User: An arginine on one of the target's helices meets a leucine, a glutamate and two aspartates of my 91-residue minibinder. The target is a bacterial DNA-binding transcriptional regulator of the MarR family.

Target sequence: MDTEHRLYELLERIGRLLRPAPRSASGPRLQPVHLAALHYLARANRYSDGPAAVAEYLGLTKGTVSQSLRLLRREGLIEAVADGADGRRIHLRPTPAGERLLAEALPPPLWRRAAGALAPEAAEALAAGLTELLRALQRAHGGRTFGLCADCRHLRADPGGGHRCGLTGEPLAVEETRRLCRDQEPAA

Starting binder: MSRRARQRKQQRALIRAARKMFEEDGEPFLNLTEDEFAFDLLFFADGELSLSEIREILDSDDFGFDPFQLFQFFNRDDDDDEDVLDRFFLR

Co-folded model of the target and the binder:
Amino acid sequence: MDTEHRLYELLERIGRLLRPAPRSASGPRLQPVHLAALHYLARANRYSDGPAAVAEYLGLTKGTVSQSLRLLRREGLIEAVADGADGRRIHLRPTPAGERLLAEALPPPLWRRAAGALAPEAAEALAAGLTELLRALQRAHGGRTFGLCADCRHLRADPGGGHRCGLTGEPLAVEETRRLCRDQEPAA
Amino acid sequence: MSRRARQRKQQRALIRAARKMFEEDGEPFLNLTEDEFAFDLLFFADGELSLSEIREILDSDDFGFDPFQLFQFFNRDDDDDEDVLDRFFLR
């Protein structure tokens, strides 16, 4: 069995071990899809926090996304606000209750126990290798990266020490550069 | 475009979005609050409507139905959007 096949098998087996069970602790019984949507929204930048971006990131139908977001809103785990400048856009964000639920749920306890056992150099090498693999899969798929703004070829550093998105022209706080962007294009 | 023509265009866009909601989720209108209905319409409108335009239509005196009646109409196999428009917008 070649290395490519072994990598596929390892990722599949790791994914099964880490797949969240439906949550029933503290509040509503959430399915994995609800947790996934909430987790994405906690990491999405202001250009990527709408229902369409959720659907695209998770590979879900509009009906499934609508139902999932409605449940999250009714449970007080996210809030929805229309954009002040473009009333056709919606911004979704976790509430403090949504953020607490995520902090309790992710990463799962199994991950917390096992990942800490890796030597720091081994962990960094693994992260670098998995990043390269992810980029290769995204290129082959032809879909959006949803990568970090900090790694985007369009991120500009201003001479005064700030950052700016080269696509929108808007200034970005450093915290925003650590978020996922639907329009991200890797620098390399 | 005249004010009346703009209103009719927006009403058609709203009916199209509501039909997409029905087709994706059969019973999305049942037990929805007005705010939930408006936000779902915004999502299914695919950029054709703003939230303020949706709320204007839903709050207007010309809007003479509730979501349950619209659901019942779409549940019929006869689905001409102009028939829906004529039924639910008194002009």

What surrounds that arginine?

Model: That is target R70, in a basic patch with K62, R73, R74 and R88. The binder covers it mainly with its acidic, aromatic third helix. All structures and binding outcomes here are computed predictions, not measurements.

User: I'm tempted to drop F39Y+L42Q+F43I. Would I miss a better binder?

Model: No, predicted binding declines sharply. In the parent sequence, binder F39 lies against target R73, A80 and I90, binder L42 against R88 and I90, and binder F43 among P51, A52, K62, V65 and S66. The variant has no reliable pose. Losing nonpolar bulk at 42 and 43 may contribute, but the mutations cannot be separated.

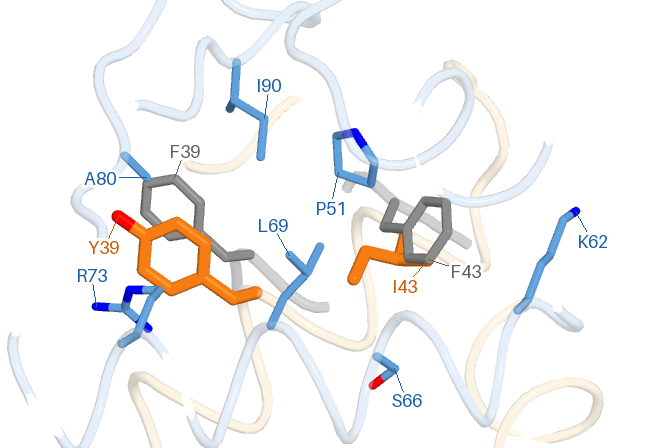
Binder F43I and F39Y near target P51, K62, R73 and I90, with old side chains gray, new ones orange and target residues blue. Only one of the repeated predictions is pictured each time, with dashes for its possible hydrogen bonds; the text follows the consensus of the predictions, so the two can differ.

User: My colleague thinks E24T+S50F+L51T binds more poorly than the parent sequence. Is that true?

Model: Yes, it is predicted to be far poorer. Binder E24 normally hydrogen-bonds to the backbone of target G63, while binder S50 touches target G87 and binder L51 pairs with it backbone to backbone. The variant cannot be placed confidently; perhaps phenylalanine crowds this close approach.

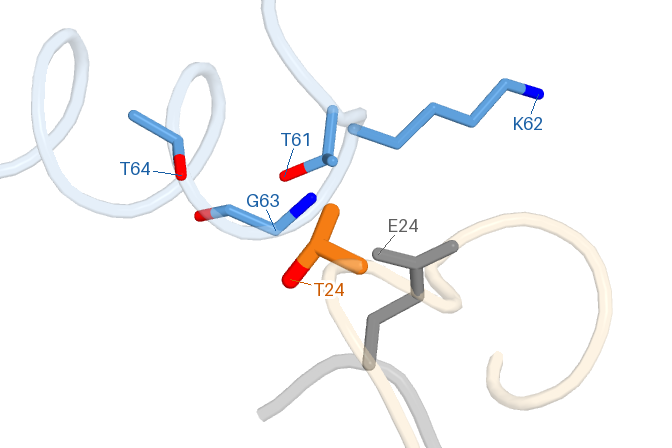
Binder E24T near target K62 and G63, overlaid on the earlier pose.

User: Is D25L+F39Y+R76E worse at binding?

Model: No, it is predicted to be better, and becomes the parent sequence. Binder D25 trades a hydrogen bond to target Q67 and a salt bridge to R70 for leucine packing against G63 and Q67. Binder Y39 keeps the phenylalanine's partners, and binder E53 gains a salt bridge to target R88. Binder position 76 makes no lasting contact, though glutamate may suit the basic site electrostatically. No single mutation can claim the gain.

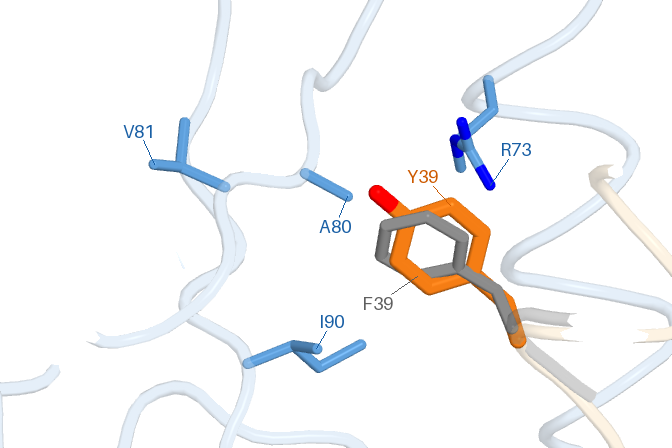
Binder F39Y beside target R73, A80 and I90.

User: Choose one label for L32A+D40L+S50I: beneficial, detrimental or neutral.

Model: Strongly detrimental, by prediction. In the parent sequence, binder L32 rests on target R70, while binder D40 pairs with its charge and hydrogen-bonds to target S66. No dependable pose remains. Removing both nonpolar cover and a countercharge from that arginine is a plausible cause, as is isoleucine's bulk beside target G87.

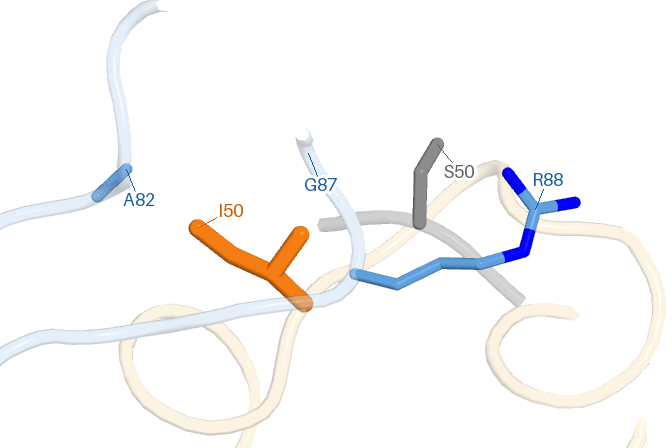
Binder S50I near target G87 and R88, overlaid on the earlier pose.

User: Does E24G+S50T make the association less stable?

Model: No, predicted stability is about the same, so the parent sequence stays. Binder G24 loses the hydrogen bond and only grazes target G63, while binder T50 touches target G87 as serine does. Binder E53's salt bridge to target R88 also disappears. Both lost bonds seem dispensable, unless threonine compensates.

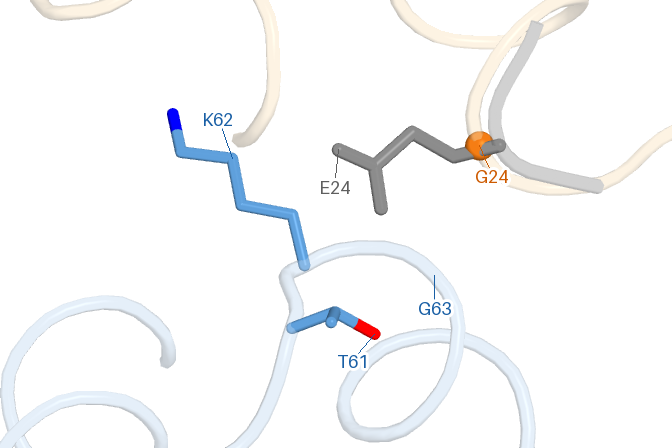
Binder E24G beside target T61, K62 and G63.

User: Is S50T+F68E a favourable change?

Model: Yes, it is predicted to be favourable, and both mutations join the parent sequence. Binder T50 still meets target G87, binder position 68 has no persistent contact before or after, and binder E53 again loses target R88. These contacts do not explain the gain. Added negative charge might help, but F68E is not isolated.

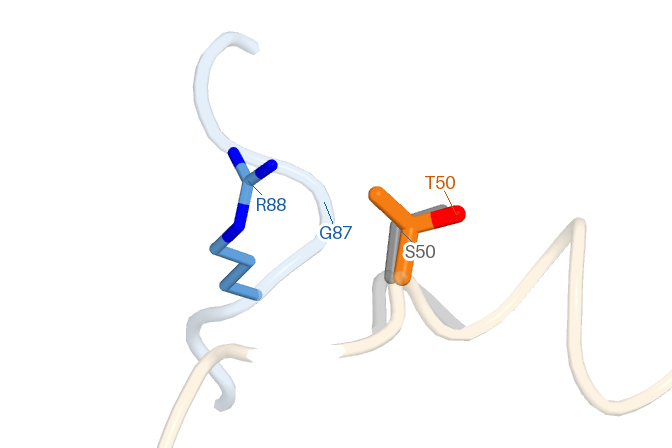
Binder S50T beside target G87 and R88.

User: Would dropping D35E+S52E mean missing a better binder?

Model: No, it is expected to bind about the same, and is not carried forward. The longer glutamate at binder 35 loses the aspartate's salt bridge to target R73, and binder 52 has no stable contact either way. That bridge looks expendable here.

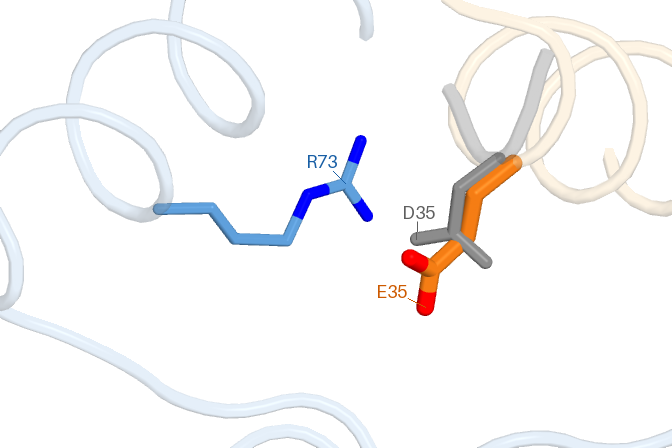
Binder D35E near target R73.

User: Is my colleague right that E36P+L42A+D46E binds more poorly?

Model: Yes, much more poorly in the prediction. Binder E36 ordinarily lies against target R70 and pairs with R74, binder L42 leans on target R88, and binder D46 pairs with target K62. The variant finds no convincing pose. Proline removes a charge and may distort the third helix, while alanine offers less packing surface; the blame remains unassigned.

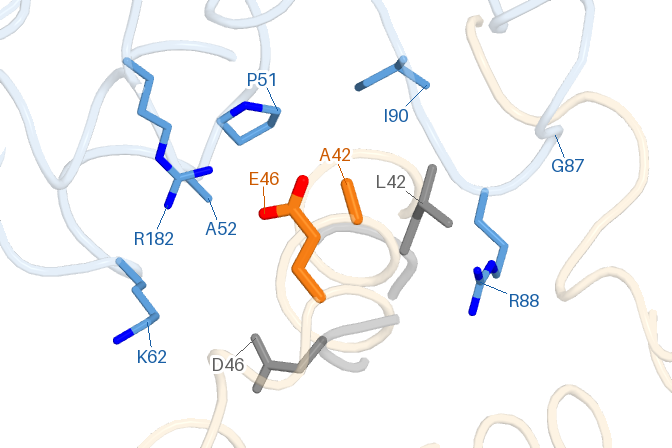
Binder L42A and D46E near target K62, R88 and I90.

User: Is L25I+L32R+L42R worse than the parent sequence?

Model: Yes, it is predicted to be far worse. Binder leucines 25, 32 and 42 cover target G63 and Q67, R70, and R88, respectively, and the variant's placement is uncertain. Leucine can lie along an arginine's hydrocarbon stem, whereas the new arginines probably bring like charges together.

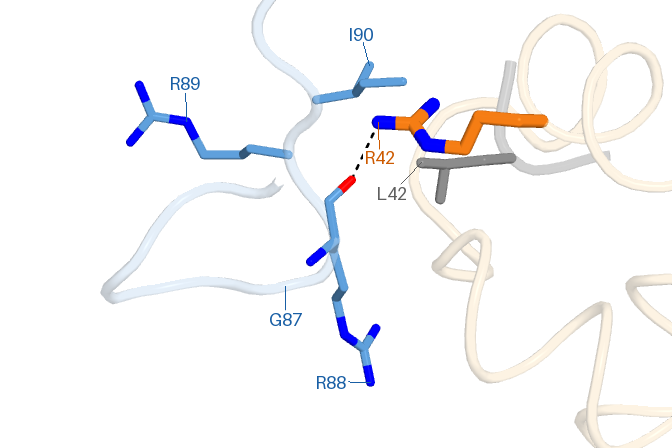
Binder L42R near target G87, R88 and I90.

User: Which label fits E24A+D35E+Y39E: beneficial, detrimental or neutral?

Model: Detrimental, according to the prediction. Binder A24 only brushes target G63 and Q67, and binder E35 again loses target R73. Binder E39 forms a salt bridge with R73 and still touches target I90, but loses A80. Since earlier variants tolerate changes at 24 and 35, the likeliest explanation is that a charge pair cannot replace the ring's packing.

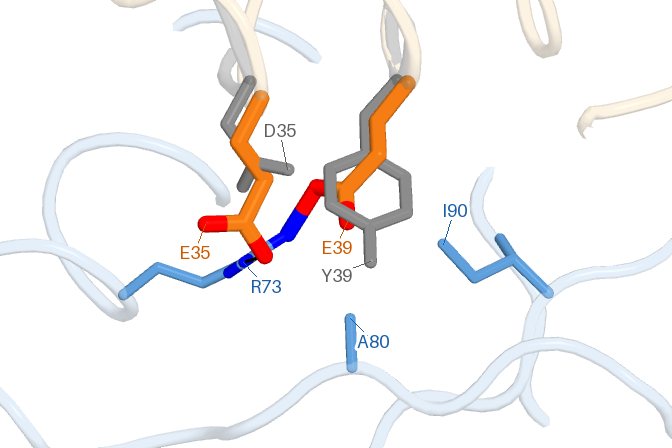
Binder Y39E and D35E near target R73, A80 and I90.

User: Does P28S+N31D destabilise the association?

Model: No, computed stability is similar, and the parent sequence stands. Binder P28 skims target Q67, and serine skims both Q67 and R70. Binder D31 keeps the asparagine's hydrogen bond to target R74, which uses the binder's backbone and so need not depend on the side chain. Binder F43 loses contact with target S66 at no evident cost.

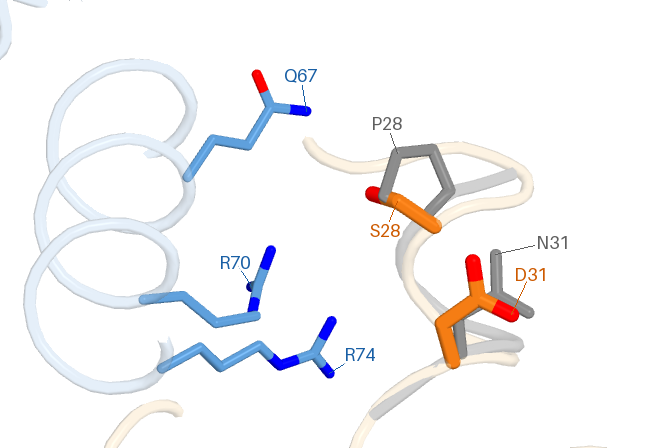
Binder P28S and N31D near target Q67, R70 and R74.

User: Could you say whether E24G+P28S is favourable?

Model: It is predicted to be neutral, so neither mutation is kept. Binder G24 gives up the hydrogen bond to target G63, while binder S28 gains one to target Q67. These may offset each other, or both may matter little.

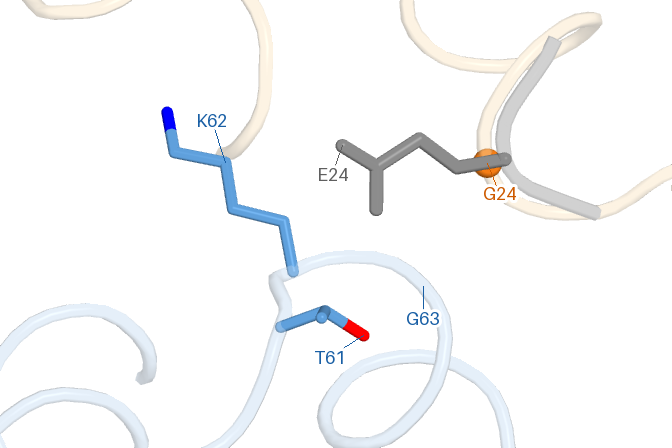
Binder E24G next to target K62 and G63.

User: If I drop Q7E+P28S, do I miss a better binder?

Model: No, modelled binding is about the same, leaving the parent sequence unchanged. Binder position 7 has no regular target contact as either residue, and binder S28 again hydrogen-bonds to target Q67. With binder E24 intact there is still no gain, suggesting that the new bond adds little.

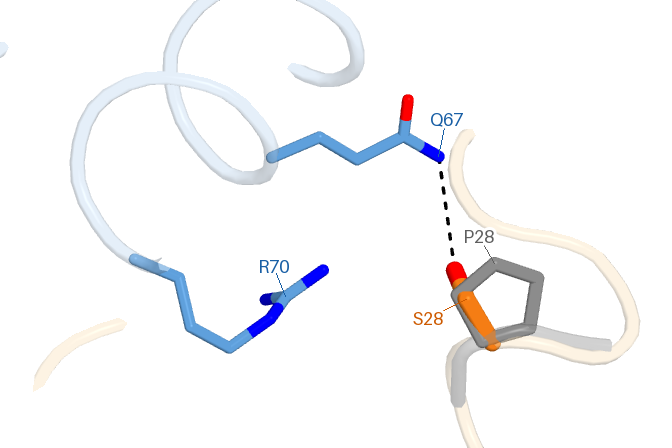
Binder P28S near target Q67 and R70.

User: My colleague expects Y39Q+F43S to bind more poorly. Do you agree?

Model: Yes, the predicted loss is large. Binder Y39 normally covers target R73, A80 and I90, and binder F43 nestles between target P51, A52, K62, V65 and S66, with a backbone hydrogen bond to K62. No credible pose survives. Smaller polar side chains probably cannot supply the rings' broad nonpolar surfaces.

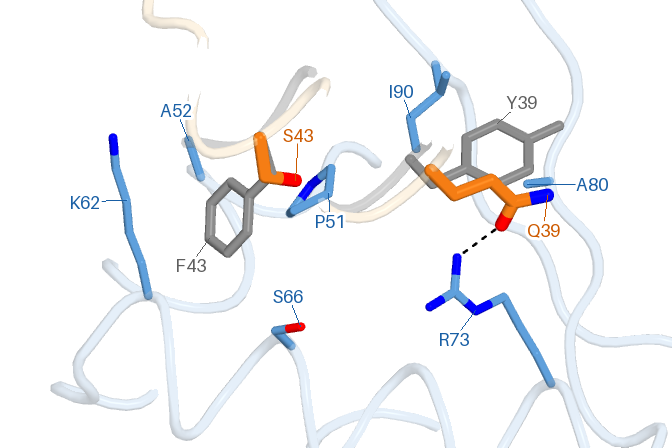
Binder F43S and Y39Q near target P51, K62, R73 and I90.

User: Is L25H+E36D worse at binding?

Model: Yes, far worse by prediction, so it is set aside. Binder H25 still contacts target G63 and Q67. Binder D36 keeps target R70 and R74 and adds a salt bridge to R73, which binder D35 loses. So modest a rearrangement does not account for the drop; histidine's polarity or aspartate's weaker helix preference might contribute.

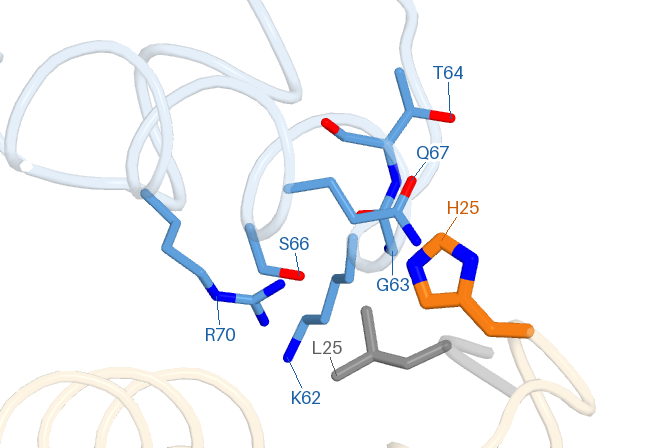
Binder L25H near target G63, Q67 and R70.

User: Which design is best overall?

Model: The one carrying D25L+F39Y+S50T+F68E+R76E. It has a confidently modelled interface and is predicted to bind far better than the start.

Final binder: MSRRARQRKQQRALIRAARKMFEELGEPFLNLTEDEFAYDLLFFADGELTLSEIREILDSDDFGFDPEQLFQFFNEDDDDDEDVLDRFFLR

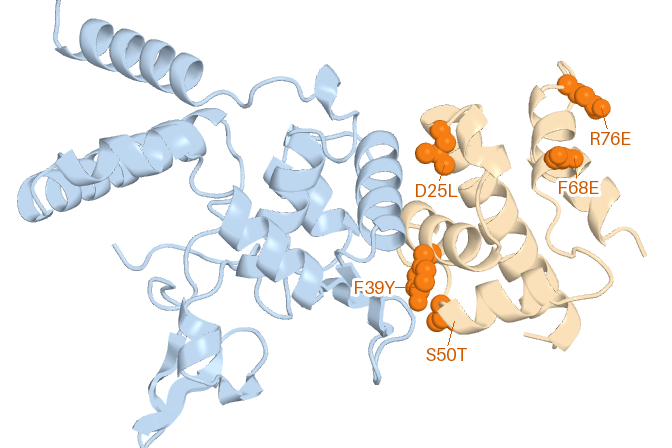
The final complex, with the target pale blue, the binder pale orange and side chains that differ from the start as orange spheres.

User: What does this target want from a binder?

Model: The predictions favour nonpolar packing surrounded by acidic side chains, though every variant combines mutations, so individual roles are inferred. The core appears to be binder phenylalanine 43 against the target patch around P51 and V65, and an aromatic ring at binder 39 over target R73, A80 and I90. Binder leucines suit position 25 by target G63 and Q67, 32 by R70, and 42 by R88.

Binder E36, D40 and D46 meet target R74, R70 and K62, respectively. Serine or threonine at binder 50 fits beside target G87, where binder L51 makes its backbone hydrogen bond. Binder positions 24, 28, 31 and 35 look more forgiving.

The predictions argue against replacing the rings or leucines with small or polar residues, facing target arginines with positive charges, putting bulk at binder 50, or placing proline in the third helix. An extra hydrogen bond or salt bridge does not by itself ensure better predicted binding.